Designing a minibinder against a DjlA N-terminal domain-containing protein

A phenylalanine, set among leucines and arginines on a target helix, is the landmark of this site. The target is a co-chaperone DjlA N-terminal domain-containing protein from Actinomycetes, or possibly one domain of it.

Target sequence: MIFYTDEESRTLRTAVYGAMLLVSHADPGPVLEERFAGLRALTHLSHDLRVVLGAARPSVPAGTDEEIEPVVLEALRSTMKTLAARSPEDAASFPRAVLAICREVAEADGVVVDAEDAMVARIEGALVI

Starting binder: RRRRRRLRERLARLVRRFRRGGLTRTEQMLIFFEIAYEVFQNEDDLDLDGEDLFEIVEEIIAA

Folding the sequences together gives this model.
């Protein structure tokens, strides 16, 4: 089991929850069942990363989407560097898991709008080392 | 047994809070993140994986 520092853990939680939040904001409000699929997709994260999510109550960056986006994108980039240094296996799988999670959030009502596609593309760009 | 019942009760309260309405999108997502937190915090202690625990959440939603 790989242990991350408190700072690395907070950054990872910001990256995952922040990405989901930004994609959610790009689309009108959900029906509960539609949003649950995106939440359940979090189980695609490795066990070590699920432990990180379970280690602290969730919080998200404060502010408008314009203010939040750069914080979340930097958290994603920082998490990729951390994973590359500590867990090559997670570094390979984390981009796929995050993008799958984000796509489930975007597709929740069966319609993907241009704003969601653009947001997912920016998230994908942040996951490239 | 007692930990599983308490977890189910916490999850049920979160689902009811979502269903009452009047929440912003951020507030709705925070409820979902709280559900994930509850699931992942208890995965090892309850000897269940997260998929089993999310199945419990689905049952609450379907009720």
């Amino acid at each position: 089991m790989i242990f991350y520092t408190d700072e690395e853990s907070r950054t990872l939680r910001t990256a995952v929850y922040g990405a989901m939040l930004l994609v959610s904001h790009a689309d009108p409000g959900p029906v509960l069942e539609e949003r649950f699929a995106g939440l359940r997709a979090l189980t695609h994260l490795s066990h070590d990363l699920r432990v990180v999510l379970g280690a602290a109550r969730p919080s998200v960056p404060a502010g408008t989407d314009e203010e939040i986006e750069p914080v979340v994108l930097e958290a994603l980039r920082s998490t990729m560097k951390t994973l590359a240094a500590r867990s090559p296996e997670d570094a390979a799988s984390f981009p796929r898991a995050v993008l799958a999670i984000c796509r489930e959030v975007a597709e929740a009502d069966g319609v993907v709008v241009d704003a969601e596609d653009a947001m997912v593309a920016r998230i994908e760009g942040a996951l490239v080392i | 047994r007692r930990r599983r019942r308490r977890l189910r009760e916490r999850l049920a309260r979160l689902v009811r809070r979502f269903r009452r309405g009047g929440l912003t999108r951020t507030e709705q997502m925070l409820i979902f993140f709280e559900i994930a937190y509850e699931v992942f915090q208890n995965e090892d202690d309850l000897d269940l994986d997260g998929e089993d625990l999310f199945e419990i959440v689905e049952e609450i939603i379907a009720a």

The binder has 63 residues. Its second helix supplies most of the starting interface, with support from the first and third. Each variant is built on and compared with the incumbent, the best design so far. Every structure, and every gain, loss or tie, is computed rather than measured.

1. What does T26->I/F32->L/F40->D do to the second helix? Predicted binding is sharply reduced, and the binder cannot be placed reliably. In the incumbent, binder F40 rests against target L42, R50 and L53, so a short acid may suit that largely greasy patch poorly, though the other edits could contribute.

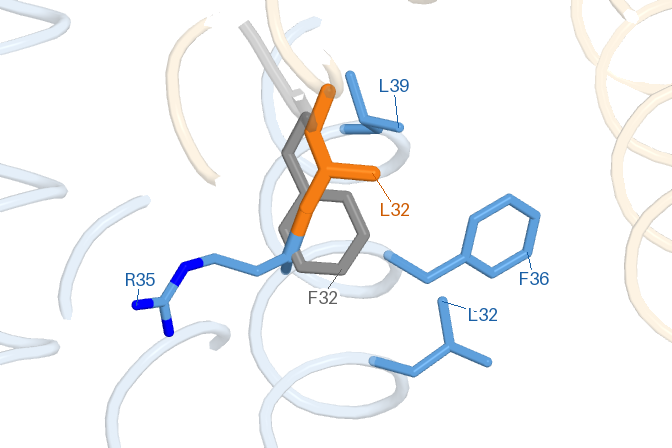
Binder F32->L is shown with target L32, R35, F36 and L39, the old side chain in gray, the new in orange and the target in blue. Only one of the repeated predictions is pictured each time, with dashes for its possible hydrogen bonds; the text follows the consensus of the predictions, so the two can differ.

2. How does R10->A/R25->N/F33->I fare? It ranks lower. Binder position 10 has no lasting contact either way, and N25 finds hydrogen bonds to target S24 and R35. Isoleucine at 33 keeps target Y17 and P58 but loses M20 and V60, suggesting that it underfills the ring's space.

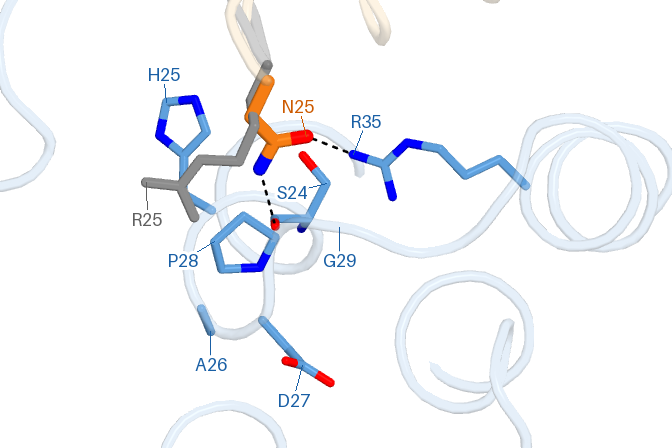
Binder R25->N is shown with target S24, H25, D27 and R35.

3. What about R25->K/A36->L/F54->Y? The calculation disfavors it. Binder K25 hydrogen-bonds to the backbone of target S24, D27 and G29, the leucine meets target M20, L39 and L42, and the tyrosine trades target T43 for A37. Meanwhile binder T26, L30 and E34 lose packing, perhaps because the second helix sits differently.

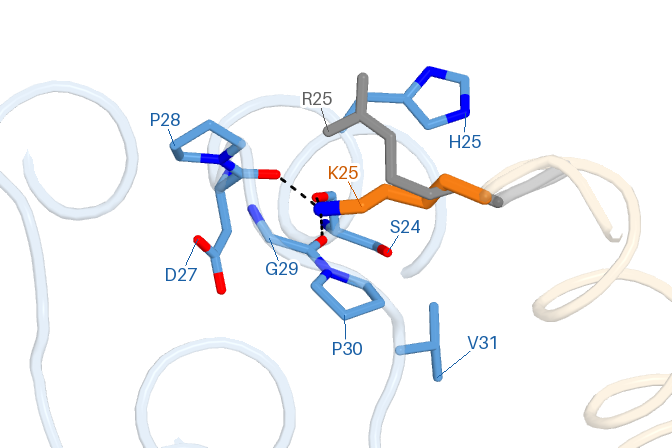
Binder R25->K appears beside target S24, H25, D27, G29 and V31.

4. Where does F18->H/T26->I/I61->V land? Predicted binding is essentially unchanged, so the incumbent stays. The edited positions keep their packing, although binder 26 loses its hydrogen bond to target H25. Binder R25 gains a salt bridge to target D65 while binder R19 loses one to target E33, changes that may offset each other.

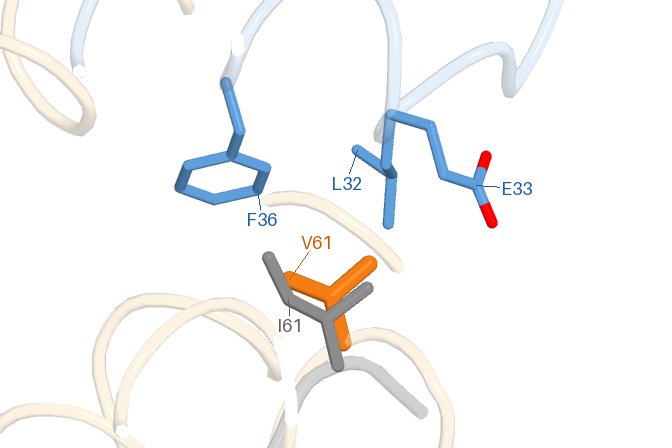
Binder I61->V is shown with target L32, E33 and F36.

5. What follows from R25->D/F33->I/F40->N? The variant comes out far behind in the prediction, with no dependable bound arrangement. It removes the binder rings that lie against target Y17 and M20 and against target L42 and L53, and reverses a charge. Lost hydrophobic packing is a plausible cause.

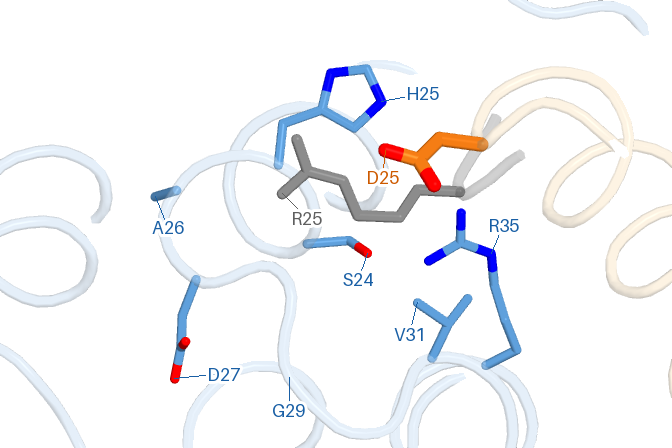
Binder R25->D appears with target S24, H25, D27 and R35.

6. And L11->I/T26->R/E55->D? This ranks higher and becomes the incumbent. Binder position 26 leaves target L21 and H25 to hydrogen-bond with the backbone of target V60 and P61, a reach that suits arginine. Binder D55 forms a salt bridge with target R40, which the glutamate only grazed, while binder I11 makes no stable contact. Binder R25 also pairs with target D65, but it does so in variant 4 without benefit, making the bonds at 26 and 55 likelier explanations.

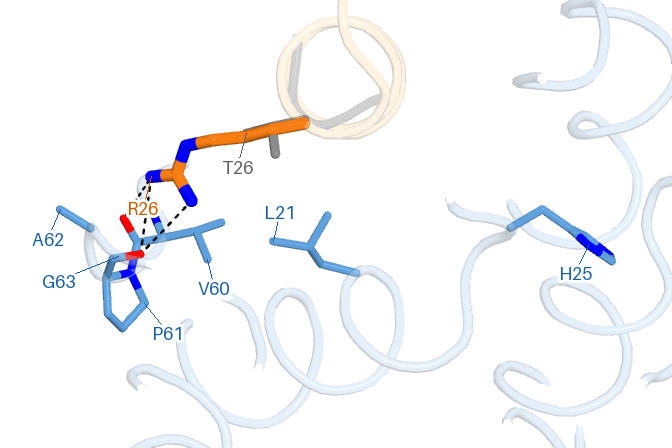
Binder T26->R is shown with target L21, H25, V60 and P61.

7. What happens with I35->L/Y37->F/D44->G? It ranks about level and is not kept. The leucine still meets target L39, and the phenylalanine covers the same target stretch, G54 to P58, as the tyrosine. Glycine gives up a hydrogen bond to target H47. Neither that bond nor the tyrosine hydroxyl appears essential.

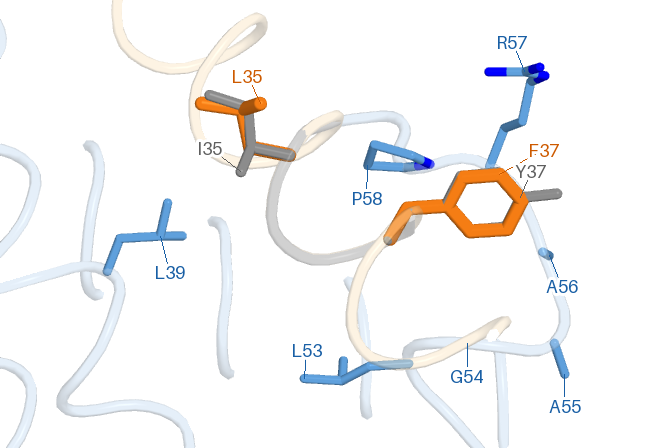
Binder Y37->F and I35->L appear with target L39, G54, A56, R57 and P58.

8. How does R25->E/L30->M/F40->S compare? It is strongly disfavored by the calculation. Binder position 25 switches its salt bridge from target D65 to R35, and the methionine reaches target P58. The serine, however, abandons target L42, R50 and L53 and merely brushes G54. The new contacts apparently cannot repay those losses.

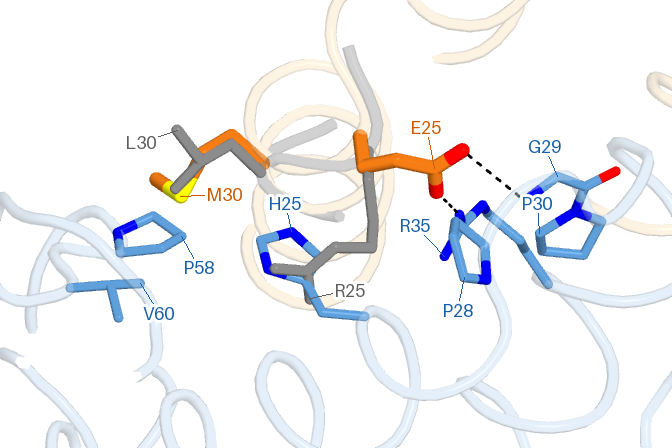
Binder R25->E and L30->M are shown with target H25, R35, P58 and V60.

9. What should we expect of F18->Y/R25->G/F33->I? Predicted binding is reduced. Binder Y18 adds a hydrogen bond to the backbone of target P30, but glycine forfeits the arginine's bonds to target L21, S24 and D65. The isoleucine again misses target M20 and V60. Either loss could explain the decline.

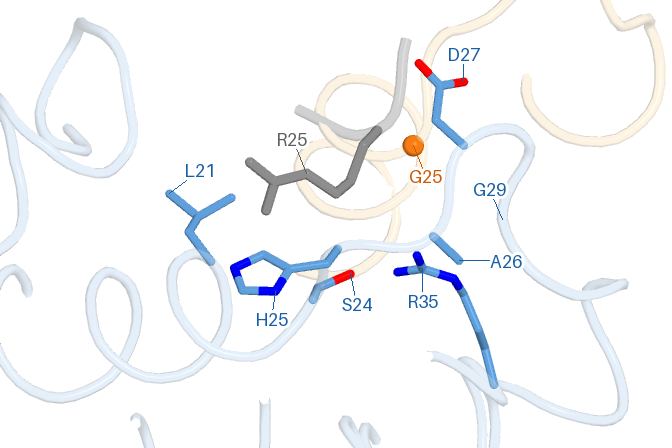
Binder R25->G appears with target L21, S24, H25 and A26.

10. Which way does R19->Q/F33->Q/E34->D go? It is expected to hurt. Binder position 19 loses its salt bridge to target E33, while binder D34 still pairs with target R57 but leaves P58. Glutamine at 33 bonds to the backbone of target Y17 yet loses M20 and V60, probably a poor trade in a nonpolar pocket.

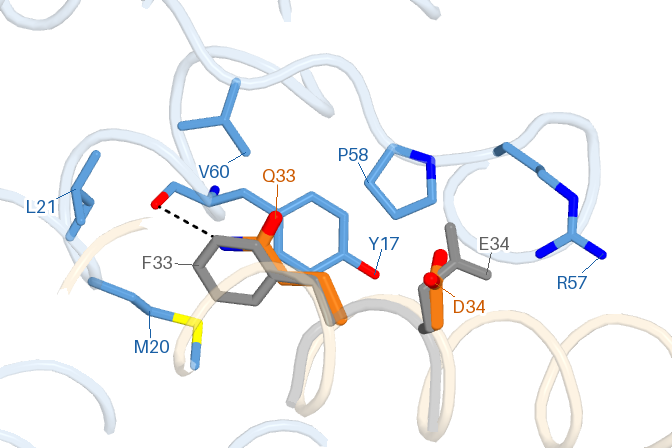
Binder F33->Q and E34->D are shown with target Y17, M20, R57, P58 and V60.

11. What comes of V15->R/Y37->M/I61->H? It ranks far lower, and no trustworthy complex emerges. In the incumbent, binder V15 and I61 both touch target L32, and binder Y37 lies along target G54 to P58. Larger or more polar groups may crowd that leucine, but there are no new contacts to check.

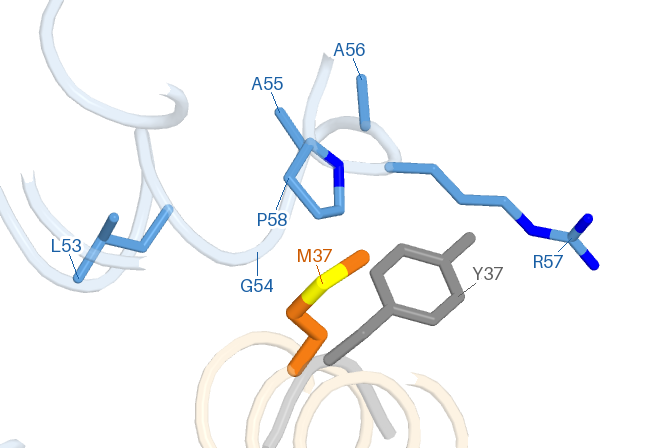
Binder Y37->M appears with target G54, A56, R57 and P58.

12. How about F32->A/Y37->R/N42->Y? Predicted binding is improved, and all three edits enter the incumbent. Binder A32 touches target F36 and L39, where the ring met R35 and L39, and binder F18 now also reaches target F36. Removing bulk may make room for that target ring. Binder R37 loses packing with target R57 but hydrogen-bonds to the backbone of target G54, while binder 42 still has no steady partner. The credit cannot be divided.

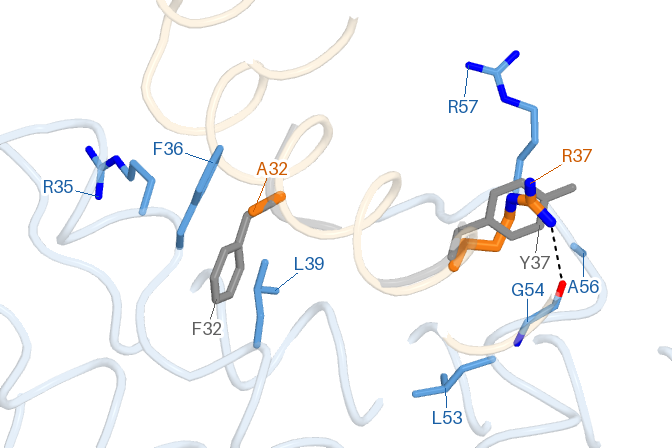
Binder Y37->R and F32->A are shown with target R35, F36, L39, G54 and A56.

13. Where does R25->F/F33->Q/A36->I leave us? Far behind in the prediction. Phenylalanine at binder 25 packs near target L21 and S24 but cannot reproduce arginine's hydrogen bonds or its pairing with target D65. The glutamine again loses target M20 and V60. The isoleucine's added packing with target M20, L39 and L42 does not appear to compensate.

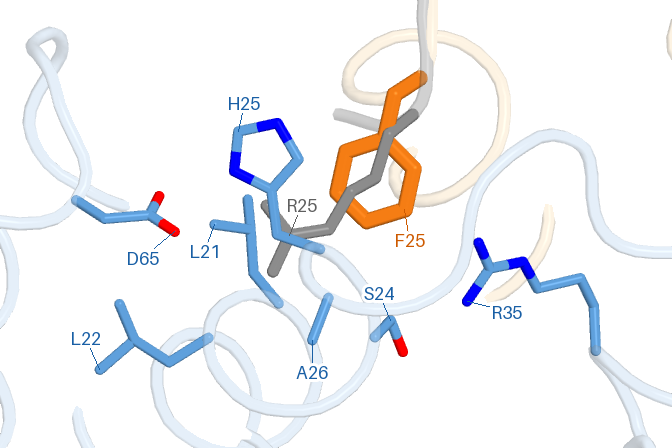
Binder R25->F appears with target L21, S24, H25, R35 and D65.

14. What is the effect of R26->Q/A36->L/D44->Q? It is expected to hurt considerably. Binder position 26 leaves target V60 and A62, bonding through its own backbone to target Y17, and binder Q44 hardly reaches target V51. The leucine presses against target L39 and L42, while binder F18 loses target F36. Extra bulk at binder 36 may disturb the wider fit.

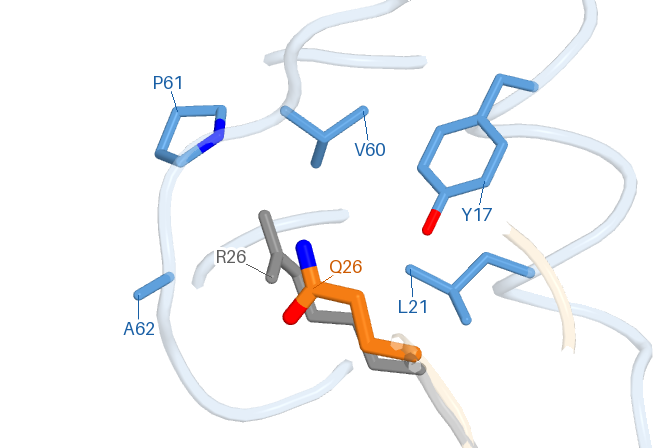
Binder R26->Q is shown with target Y17, V60, P61 and A62.

15. How does the calculation treat R25->N/M29->F/F54->D? It disfavors the variant heavily. Binder N25 bonds to target S24 and R35 but loses D65, and binder F29 exchanges target M20 for V105. Aspartate at binder 54 keeps target R40 while losing L39 and T43, which likely weakens the third helix's predicted hold.

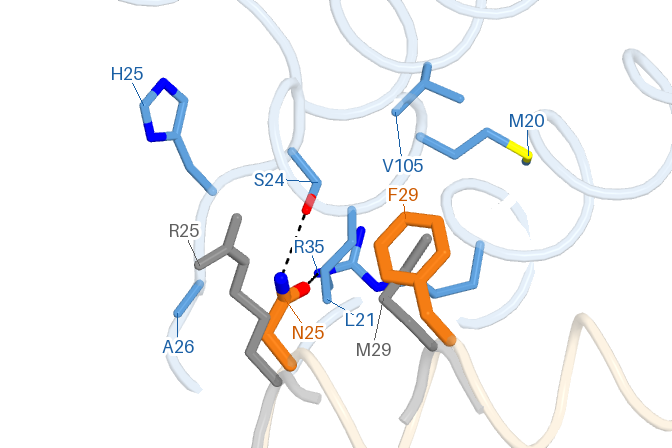
Binder R25->N and M29->F appear with target M20, L21, S24, R35 and V105.

16. What does A32->V/F33->M/E43->Q bring? A lower rank. The valine trades target L39 for R35, and the methionine trades target M20 for L21. Binder Q43 makes a hydrogen bond to target R50 in place of a salt bridge. Each change looks modest, and any could contribute.

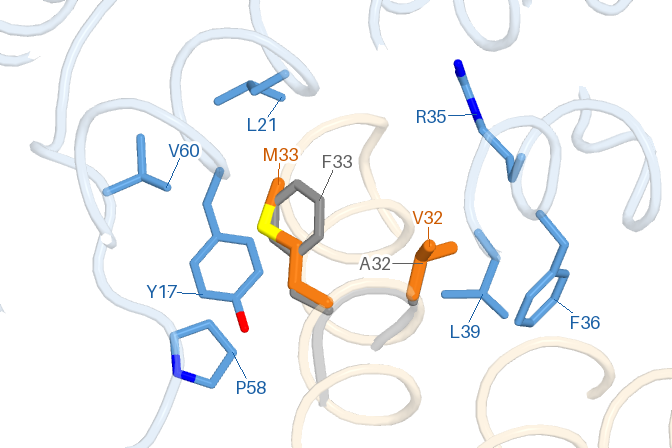
Binder F33->M and A32->V are shown with target Y17, L21, F36, L39 and P58.

17. And if we try F18->A/F40->L/D44->N? It comes out behind in the prediction. Binder N44 preserves the contact with target V51, but the alanine loses target R35 and F36, and the leucine falls short of target L42. Both replacements for phenylalanine are nonpolar, so size and shape seem to matter too.

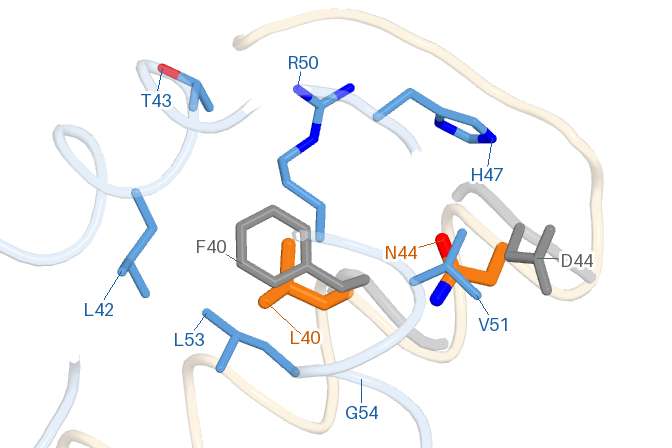
Binder F40->L and D44->N appear with target L42, R50, V51 and L53.

18. How does R26->F/A32->Y/F40->Y turn out? Predicted binding is greatly reduced, and the binder's placement is uncertain. Phenylalanine cannot supply arginine's hydrogen bond to target V60, tyrosine at binder 32 may crowd target F36, and binder 40 gains a hydroxyl in a largely nonpolar patch. These remain guesses from the incumbent's structure.

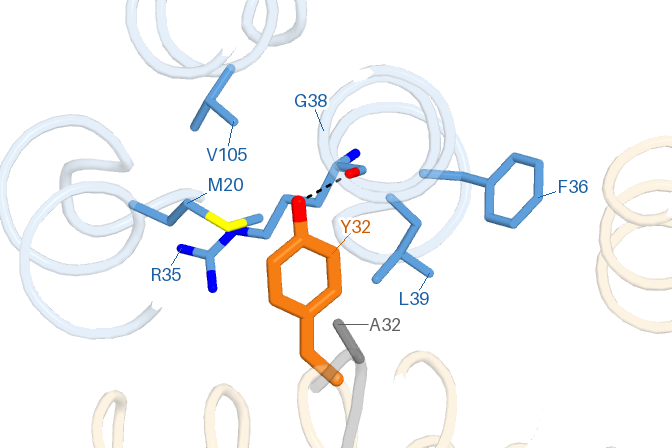
Binder A32->Y is shown with target M20, R35, F36 and L39.

19. What does G50->P/E51->Q/I61->A do to the third helix? It is favored by the calculation and becomes the incumbent. Proline settles against target T43, which glycine scarcely reached. Binder Q51 loses the salt bridge to target R40 but hydrogen-bonds to both R40 and T43, and binder A61 keeps target F36 while releasing L32. Proline may also stiffen the backbone, though no edit is tested alone.

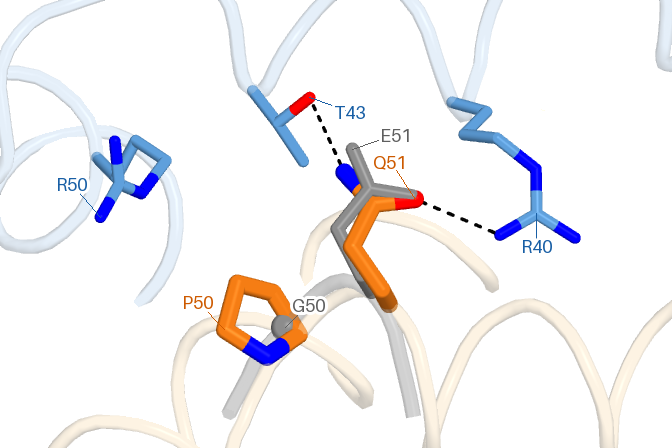
Binder E51->Q and G50->P appear with target R40, T43 and R50.

The best design carries the edits of variants 6, 12 and 19: L11->I/T26->R/F32->A/Y37->R/N42->Y/G50->P/E51->Q/E55->D/I61->A. It ranks far higher than the start, and its interface is predicted with confidence.

Final sequence: RRRRRRLRERIARLVRRFRRGGLTRREQMLIAFEIAREVFQYEDDLDLDPQDLFDIVEEIAAA

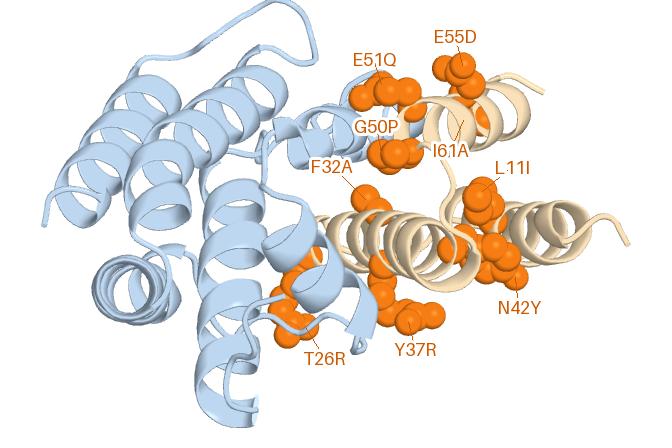
The whole final complex shows the target in pale blue and the binder in pale orange, with side chains that differ from the start as orange spheres.

So what does this target want from a binder? Because the edits come in groups, each preference is an inference. The predictions favor a second helix anchored by phenylalanines: binder F33 against target Y17, M20, P58 and V60, and binder F40 against target L42, R50 and L53. On the flanking helices, binder F18 covers target L32 and F36, and binder F54 covers target L39, R40 and T43. Beside target F36, they favor a small side chain at binder 32.

Around this core, the predictions favor long hydrogen-bond donors: binder R25 for target L21, S24 and D65, and binder R26 and R37 for the backbone of target V60 and G54. Acids at binder 34 and 43 meet target R57 and R50, while binder Q51, D55 and E58 surround target R40, and binder P50 rests on target T43.

Every variant that replaces binder R25, F33, F40 or F54, or enlarges A36, is disfavored by the calculation, so those are the changes to avoid. Conservative edits at binder 35 and smaller nonpolar side chains at 61 appear tolerated.